# Designing an antibody Fv against UPF0235 protein GYA66_12135

The target is GYA66_12135, a UPF0235 family protein from Hyphomicrobiales. Its binding site spans helices, strands and loops, mixing hydrophobic patches with many lysines and arginines.

Target sequence: MAPLRTTPKGLFLDVKATPKAARAEVAGIRNGALLVKVTAAPEKGKANAAVAALLAKEMGIPKSAFELVTGDTDRNKSFRLVSHAEAVQSWLEGLRGRLHQE

Starting design: VH: QVQLVQSGAEVKKPGASVKVSCKASGYNFTISAINWVRQAPGQGLEWMGNIYPDDGDTNYNEKFKNRVTMTRDTSTSTVYMELSSLRSEDTAVYYCARRLVGLLLYWGQGTLVTVSS VL: DIVMTQSPDSLAVSLGERATINCKSSQSLLDSDFDINLLTWYQQKPGQPPKLLIYWASERVSGVPDRFSGSGSGTDFTLTISSLQAEDVAVYYCQNFLTEARTFGGGTKVEIK

This is the structural model for those sequences.
């Protein structure tokens, strides 16, 4: 169920990130990816850390639940859910219960 | 269940101030901006401003900038909107609304403020 | 701030007929990074808070009937009710959410003819 993807290596969360935004926020789900804006610059993992921190705050879980797998320098990123997968699933289901986003 | 419950109706005289509360429940209060929107009788919706509950940052509609103050109390999950120097044209229903994914998805029930001499 | 202009101010439509409401913004509402228009439509019935109907200009909120559709991009947007029902009598508002200032259009009152 996008943006979650089952793989042999676990559950992956696909994200499209915009760095250097005016405000950090989750903007919805589109084209199978969770849309996020972060204020951090795109360089040296700053955007990646900011994305994980934002998602953790939004979903009420530790940022260590998200392990970056792909997209270190790409706006299209995938995070493996190391822990708290049920909370992430519940958050996504709650959003989809209100909005039909794909 | 996400819920926004507002304080009750108020009657005020011109020149007074009013402070409307909006208590949030059913989600992490600190993650979502709360917007305030008013509607005068028979009129359209008018955005007044917002507050980010985590740091208390605010953005105000220029029309109200010198008369409106928005605050929050994180220990009670409550935001407040105070409008000073009230005039008869401030008679309106005042709504709080929670922002989620950029959208105002959840609205309070509204608070009627009547300004009359 | 972004100015939102709706037309008409009111319209009367026979049951089962099409209602069309227009909204124009003073700036483009297209977010080119995500390819979405940051425009919503609300329905408001007497004595109730506004209810969100359409987001991203064209996507229905859960539970909104198929007869409601949104279209347009950039600065020009349309809400269409393809077959007006009695329960659709309401005031409809467009709103920008490109900027912090979530400004609304002036509203369009829809009535049964």
């Amino acid at each position: 169920m996008a943006p979650l993807r089952t793989t042999p290596k676990g559950l992956f969360l696909d994200v499209k990130a915009t760095p250097k935004a005016a405000r950090a926020e989750v903007a919805g789900i589109r084209n199978g990816a969770l849309l996020v804006k972060v204020t951090a610059a795109p360089e040296k993992g700053k955007a990646n850390a900011a994305v994980a921190a934002l998602l953790a705050k939004e979903m009420g879980i530790p940022k260590s639940a998200f392990e970056l797998v792909t997209g270190d320098t790409d706006r299209n990123k995938s995070f493996r859910l190391v822990s708290h997968a049920e909370a992430v699933q519940s958050w996504l289901e709650g959003l989809r219960g209100r909005l039909h986003q794909e | 269940q996400v819920q926004l419950v507002q304080s009750g109706a108020e009657v005020k005289k011109p020149g007074a101030s009013v402070k409307v509360s909006c208590k949030a429940s059913g989600y992490n209060f600190t993650i979502s901006a709360i917007n305030w929107v008013r509607q005068a009788p028979g009129q359209g919706l008018e955005w007044m401003g917002n507050i980010y509950p985590d740091d208390g940052d605010t953005n105000y509609n220029e029309k109200f900038k010198n008369r409106v103050t928005m605050t929050r109390d994180t220990s009670t999950s409550t935001v407040y909107m105070e409008l000073s120097s009230l005039r008869s044209e401030d008679t309106a229903v005042y709504y709080c609304a929670r922002r989620l994914v950029g959208l105002l998805l959840y609205w309070g029930q509204g608070t009627l403020v009547t300004v009359s001499s | 701030d972004i100015v939102m202009t709706q037309s008409p101010d009111s319209l009367a439509v026979s049951l089962g007929e099409r209602a069309t409401i227009n909204c124009k913004s003073s700036q483009s509402l297209l977010d080119s990074d995500f390819d979405i228009n940051l425009l919503t439509w609300y329905q408001q019935k007497p004595g109730q808070p506004p209810k969100l109907l359409i987001y991203w200009a064209s996507e229905r909120v859960s539970g909104v009937p198929d007869r409601f559709s949104g279209s347009g991009s950039g600065t020009d947007f349309t809400l269409t009710i393809s077959s007006l029902q009695a329960e659709d009598v309401a005031v409809y508002y467009c709103q920008n959410f490109l900027t912090e200032a979530r400004t609304f259009g002036g509203g369009t009152k829809v009535e049964i003819k």

HC and LC mark the binder's heavy and light chain residues, and unmarked residues belong to the target. Numbering is sequential along each chain. Every structure and outcome here comes from computation, and none has been measured.

## The target's tail and the light chain rim

Q: In round 1, HC Leu105 contacts Arg98 and Leu99, while LC Tyr55 lies against Leu99 and Gln101 and hydrogen-bonds to the His100 backbone. With proline in place of HC Leu105 and arginine in place of LC Tyr55, is predicted binding increased, decreased or unchanged?

A: Greatly decreased. The model finds no reliable pose. Proline may distort the loop, and arginine may be unwelcome near Arg98, but their effects cannot be separated.

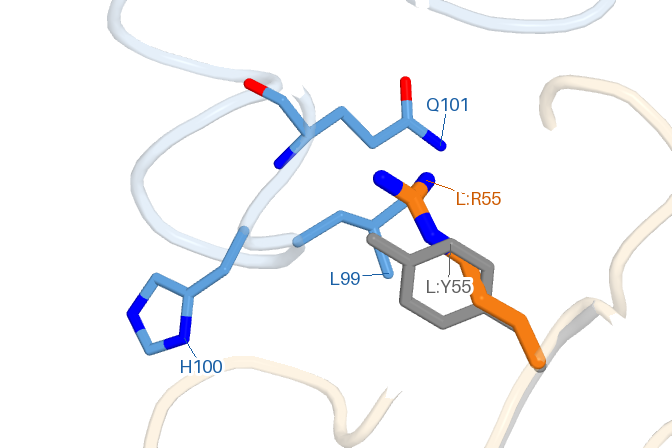
Arginine in place of LC Tyr55, laid onto the earlier pose, with the old side chain gray, the new one orange and target Leu99, His100 and Gln101 blue. In every panel, a dashed line is a polar contact in that particular model; the description keeps to bonds found in a majority of the models.

Q: Round 2 puts phenylalanine in place of LC Leu98, which has no consistent contact with the target. Would predicted binding suffer?

A: No, it would hold steady. The ring also finds no lasting partner, which probably explains the result. The starting design remains the current lead.

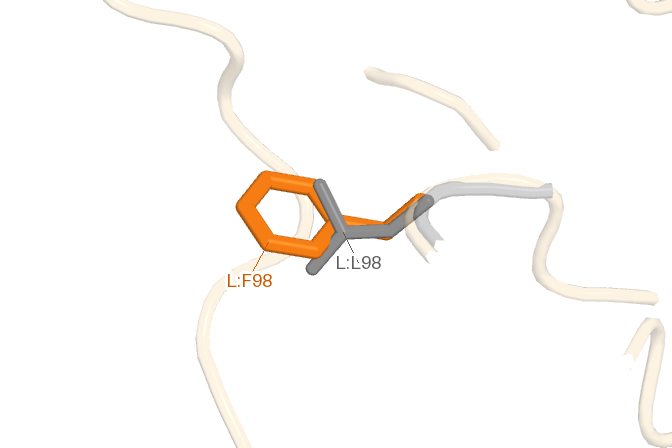
Phenylalanine in place of LC Leu98, with no target residue near enough to draw.

Q: Round 3 tries phenylalanine in place of HC Tyr52, which rests on Arg23, and glutamate in place of LC Tyr55, which holds the tail from Leu99 to Gln101. True or false: this strengthens predicted binding?

A: False; it gets far weaker, and the binder cannot be placed with confidence. Losing the ring against the tail is a plausible cause, though the missing HC hydroxyl could also matter.

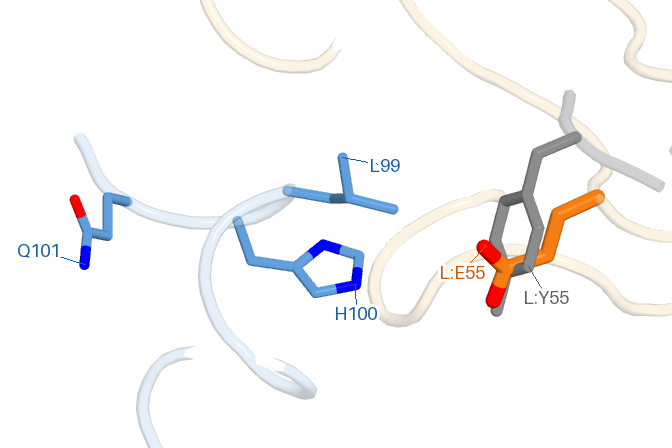
Glutamate in place of LC Tyr55, beside Leu99, His100 and Gln101.

## The strand surface

Q: In round 4, HC Val101 nestles against Val26, Ala27, Gly28 and Leu95. Is a variant with leucine in place of HC Val101 likely to gain or lose affinity?

A: It is predicted to lose a great deal. No dependable pose emerges, suggesting that the longer, differently branched leucine does not fit this close to the strand.

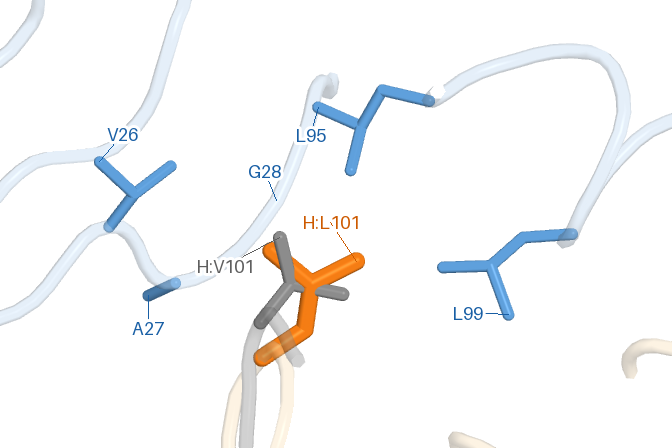
Leucine in place of HC Val101, among Val26, Ala27, Gly28, Leu95 and Leu99.

Q: In round 5, HC Asp57 pairs with Arg23, and the ring of LC Phe34 meets Lys16, Ala27, Leu35 and Lys37. If the current lead acquires tryptophan in place of HC Asp57 and tyrosine in place of LC Phe34, which way does modelled binding move?

A: Downward. The tryptophan leans on Arg23 without a salt bridge. The tyrosine leaves Ala27 but hydrogen-bonds to Thr18 and the Val36 backbone, and some tail contacts slip elsewhere. The new bonds apparently fail to cover these losses.

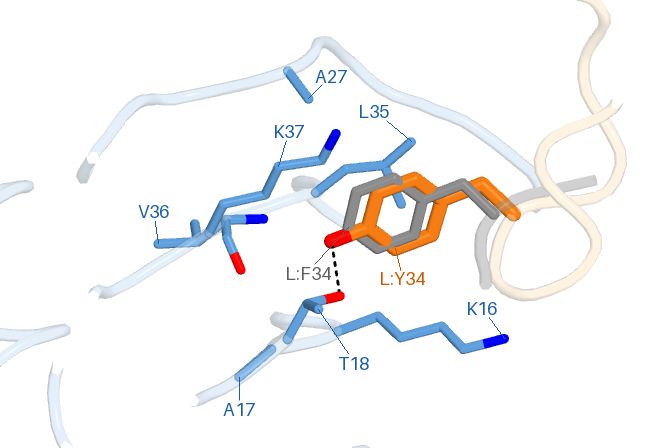
Tyrosine in place of LC Phe34, near Lys16, Thr18, Ala27, Leu35, Val36 and Lys37.

## The Lys57 helix and the tail

Q: In round 6, HC Ile31 sits against Lys57 and Glu58, and LC Arg60 only grazes His100. What happens to predicted affinity with threonine in place of HC Ile31 and tryptophan in place of LC Arg60?

A: It rises, and both changes enter the current lead. Threonine keeps the same neighbours, while tryptophan settles against His100 and adds a hydrogen bond between backbones. A polar residue may suit the charged helix, and a ring may suit histidine, but neither change is tested alone.

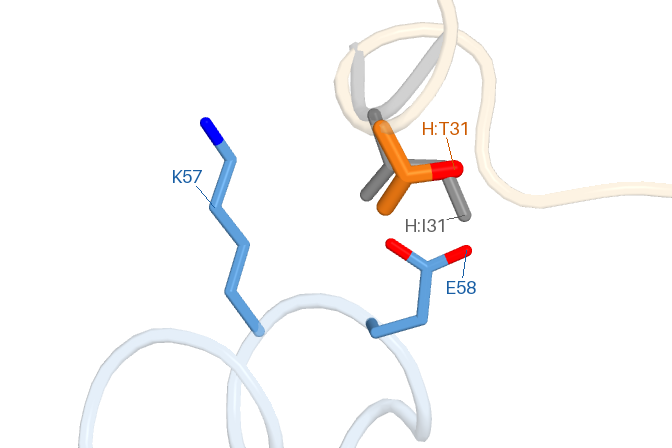
Threonine in place of HC Ile31, next to Lys57 and Glu58.

Q: Round 7 puts tyrosine in place of HC Asp54, which now forms salt bridges with Arg23 and Lys57. Is predicted binding increased, decreased or unchanged?

A: Increased, and the change is kept. The tyrosine spreads over Ala56, Lys57, Gly60 and Ile61 and hydrogen-bonds to the Ile61 backbone. HC Thr31 shifts to Met59 and Trp91, and HC Ser32 gains a backbone bond with Glu58. Covering the end of the helix seems worth more than the former charge pairs.

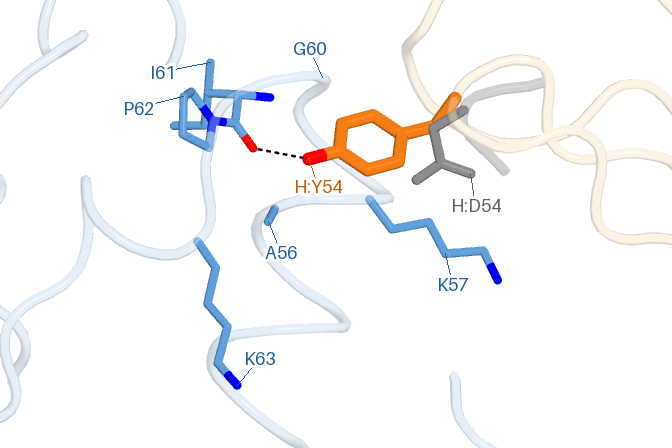
Tyrosine in place of HC Asp54, near Ala56, Lys57, Gly60 and Ile61, with the old binder laid onto the new pose.

Q: Round 8 tries serine in place of HC Tyr54, which covers that helix end, and phenylalanine in place of LC Tyr55, which contacts Leu99, His100 and Gln101. Would predicted binding suffer?

A: Yes, severely. Serine scarcely reaches Lys57, and HC Ser32 lets go of Glu58. Phenylalanine still meets Leu99 and Gln101 but lacks the hydroxyl to bond with His100. Either loss, or both, could be responsible.

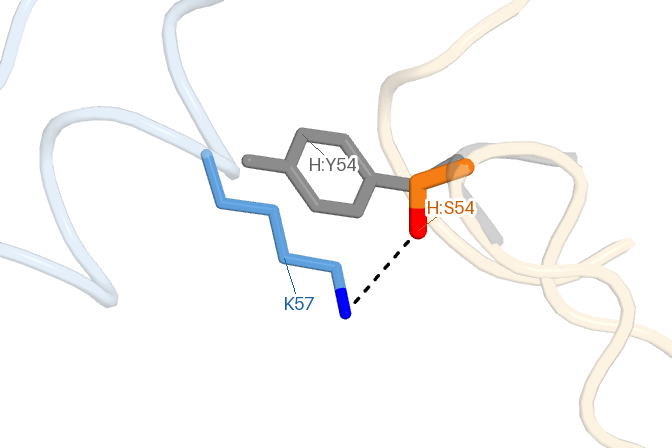
Serine in place of HC Tyr54, beside Lys57, with the old binder laid onto the new pose.

## The hydrophobic centre

Q: Round 9 puts alanine in place of HC Val101, now touching Ala27, Gly28, Trp91 and Leu95. True or false: this strengthens predicted binding?

A: False; it gets weaker. Alanine reaches only Leu95. Taken with the leucine result, this suggests a snug space that alanine underfills and leucine crowds.

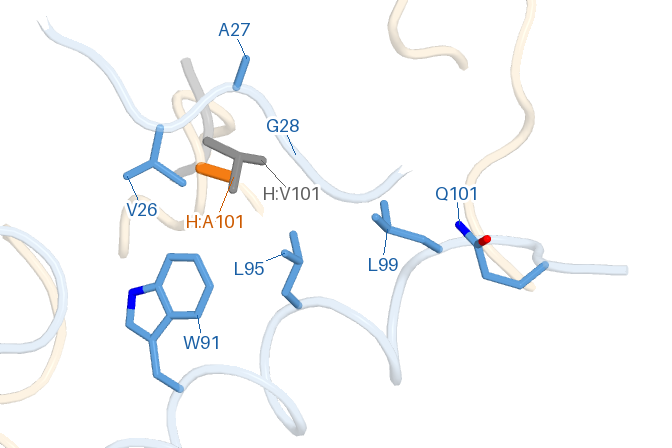
Alanine in place of HC Val101, among Val26, Ala27, Gly28, Trp91 and Leu95.

## The light chain at Arg23, Lys37 and the tail

Q: In round 10, LC Asp31 pairs with Lys37, and the backbone of LC Phe97 bonds to Arg23. Is a variant with glutamate in place of LC Asp31 and tyrosine in place of LC Phe97 likely to gain or lose affinity?

A: Likely neither; predicted affinity holds, and the changes are not kept. Both interactions survive, as might be expected when charge and ring shape are preserved.

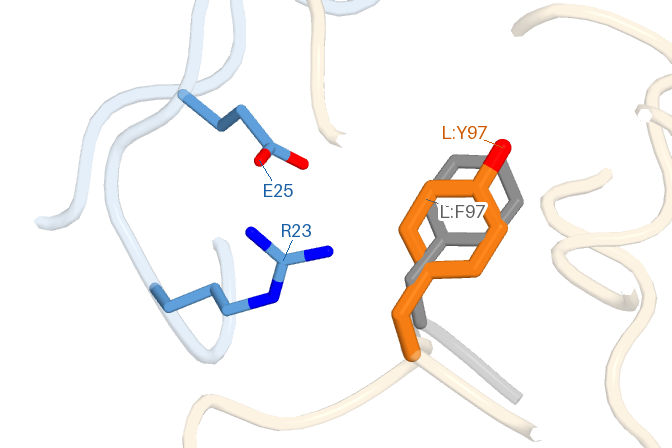
Tyrosine in place of LC Phe97, near Arg23 and Glu25.

Q: In round 11, LC Tyr55 still holds Leu99, His100 and Gln101, and the LC Leu98 backbone now bonds to Arg23. If the current lead acquires aspartate in place of LC Tyr55 and tryptophan in place of LC Leu98, which way does modelled binding move?

A: Downward. Tryptophan retains the backbone bond, while aspartate trades the tyrosine's contacts for packing and a salt bridge with Arg98. That pairing may be an incomplete substitute for a ring along the tail.

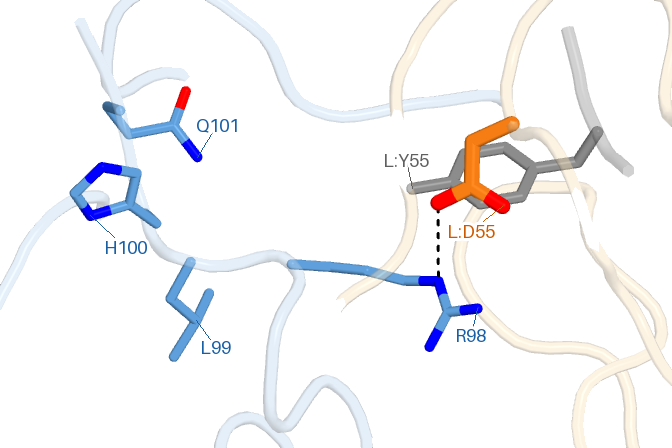
Aspartate in place of LC Tyr55, beside Arg98, Leu99, His100 and Gln101.

Q: In round 12, LC Leu38 only brushes Arg23 and Lys37, and LC Phe97 has its backbone bond to Arg23. What happens to predicted affinity with glutamate in place of LC Leu38 and tyrosine in place of LC Phe97?

A: It rises, and both changes are carried forward. Glutamate forms salt bridges with Arg23 and Lys37, tyrosine adds packing against Arg23, and LC Arg102 no longer sits close to that like charge. An acid between basic residues makes chemical sense, and the same tyrosine brings no gain in round 10, but neither change is isolated.

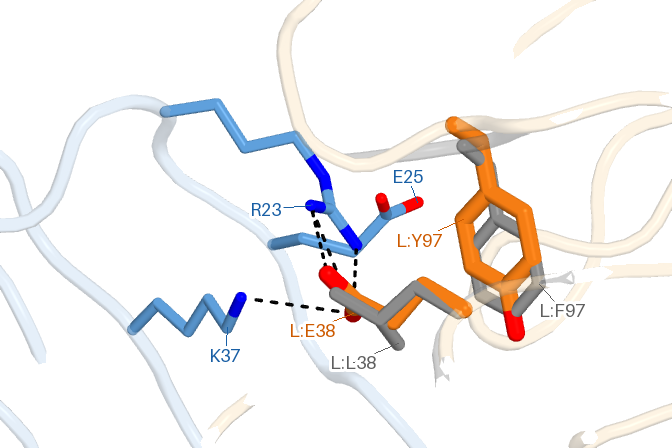
Glutamate in place of LC Leu38 and tyrosine in place of LC Phe97, with Arg23, Glu25 and Lys37.

## Along the helices

Q: Round 13 puts valine in place of HC Asp55, which now forms a salt bridge with Lys57. Is predicted binding increased, decreased or unchanged?

A: Essentially unchanged, so the aspartate stays. Valine rests against Lys57, while HC Tyr54 loses part of its hold on the helix. The contacts do not explain why this costs so little.

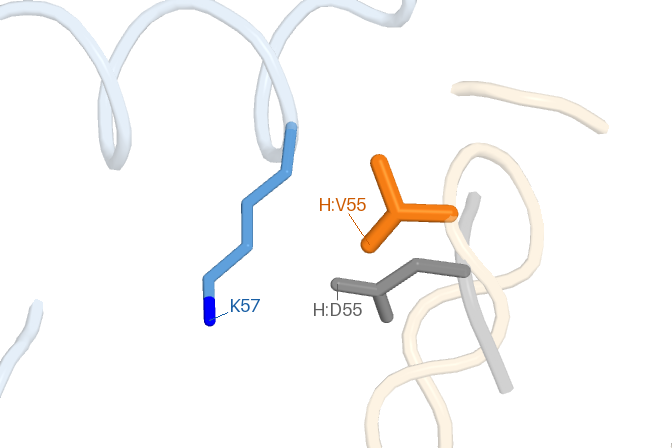
Valine in place of HC Asp55, next to Lys57.

Q: Round 14 tries phenylalanine in place of HC Leu100, which lies on Trp91 and Leu95, and arginine in place of LC Tyr55, which spans Leu99 to Gln101. Would predicted binding suffer?

A: Yes, greatly. Phenylalanine keeps the leucine's partners and adds Gly94, whereas arginine retains only Leu99. A loosened tail would fit the earlier rounds, though the larger HC ring may also disturb the fit.

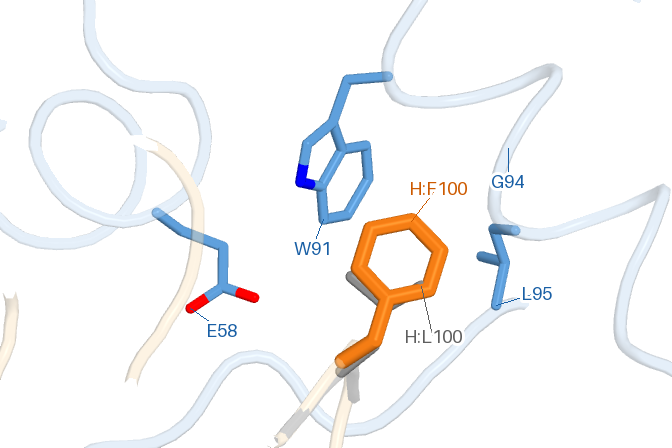
Phenylalanine in place of HC Leu100, among Glu58, Trp91, Gly94 and Leu95.

Q: Round 15 puts glutamate in place of HC Tyr54, which covers Ala56, Lys57, Gly60 and Ile61. True or false: this strengthens predicted binding?

A: False; it gets weaker. Glutamate touches only Lys57, without a salt bridge, and HC Ser32 again loses Glu58. Like aspartate and serine, it probably lacks the broad surface that suits this spot.

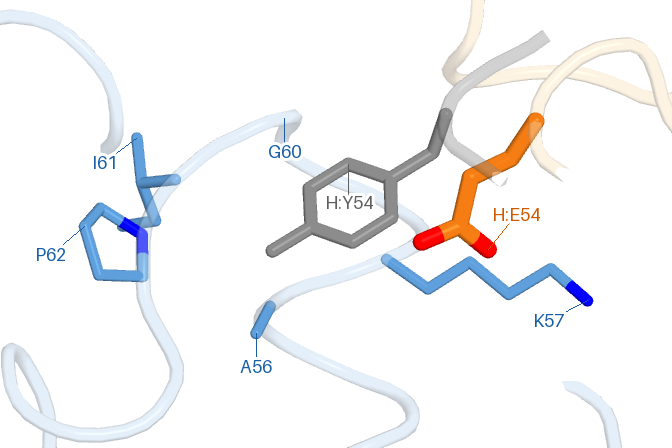
Glutamate in place of HC Tyr54, near Ala56, Lys57, Gly60, Ile61 and Pro62.

Q: In round 16, HC Tyr106 lies against Arg98 and hydrogen-bonds to it, while LC Arg102 hardly reaches Glu25. Is a variant with serine in place of HC Tyr106 and glycine in place of LC Arg102 likely to gain or lose affinity?

A: Likely neither; computed affinity holds, and the current lead stands. Serine preserves the hydrogen bond, and glycine makes no lasting contact. Both large side chains may be dispensable, unless the effects cancel.

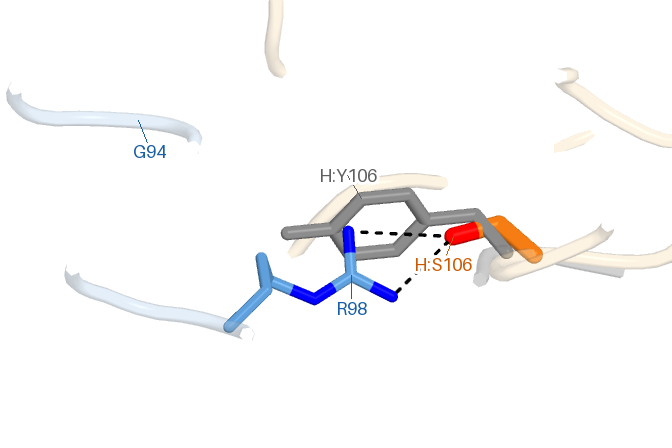
Serine in place of HC Tyr106, beside Gly94 and Arg98.

## The whole interface

The best design comes from round 12, with a confidently modelled interface and far better predicted binding than the start. It carries HC Thr31, HC Tyr54, LC Glu38, LC Trp60 and LC Tyr97.

Final design: VH: QVQLVQSGAEVKKPGASVKVSCKASGYNFTTSAINWVRQAPGQGLEWMGNIYPYDGDTNYNEKFKNRVTMTRDTSTSTVYMELSSLRSEDTAVYYCARRLVGLLLYWGQGTLVTVSS VL: DIVMTQSPDSLAVSLGERATINCKSSQSLLDSDFDINELTWYQQKPGQPPKLLIYWASEWVSGVPDRFSGSGSGTDFTLTISSLQAEDVAVYYCQNYLTEARTFGGGTKVEIK

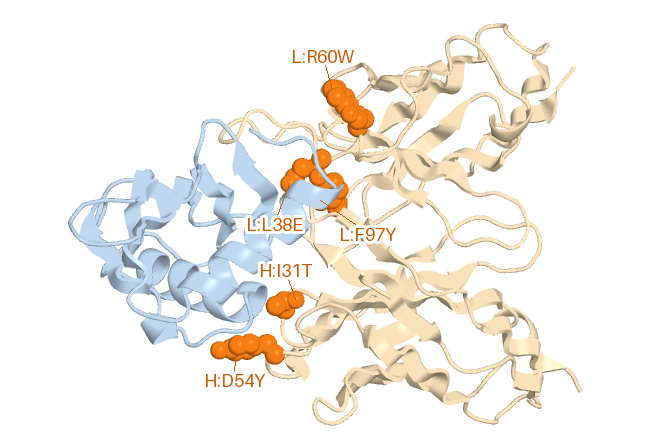
The final complex, with the target pale blue, the binder pale orange and side chains that differ from the start as orange spheres.

The predictions favor a closely fitted hydrophobic centre, with HC Val101 between the strand and Leu95, and a ring that can hydrogen-bond, HC Tyr54, at the end of the Lys57 helix. Single changes support both. They also favor keeping LC Tyr55 along the tail: every variant lacking it fares worse, although each carries a second change.

Around these positions, the predictions favor acids facing Arg23 and Lys37 and aromatic rings at the rim. The evidence comes in pairs: LC Glu38 with LC Tyr97, and LC Trp60 on His100 with the small, polar HC Thr31. HC Asp55, HC Tyr106 and LC Leu98 appear more tolerant of change.

They argue against resizing HC Val101, putting a small or acidic residue in place of HC Tyr54, or exchanging LC Tyr55 for a charged residue. Even on this basic surface, an acid seems to help only where it reaches a partner without displacing a well-seated ring.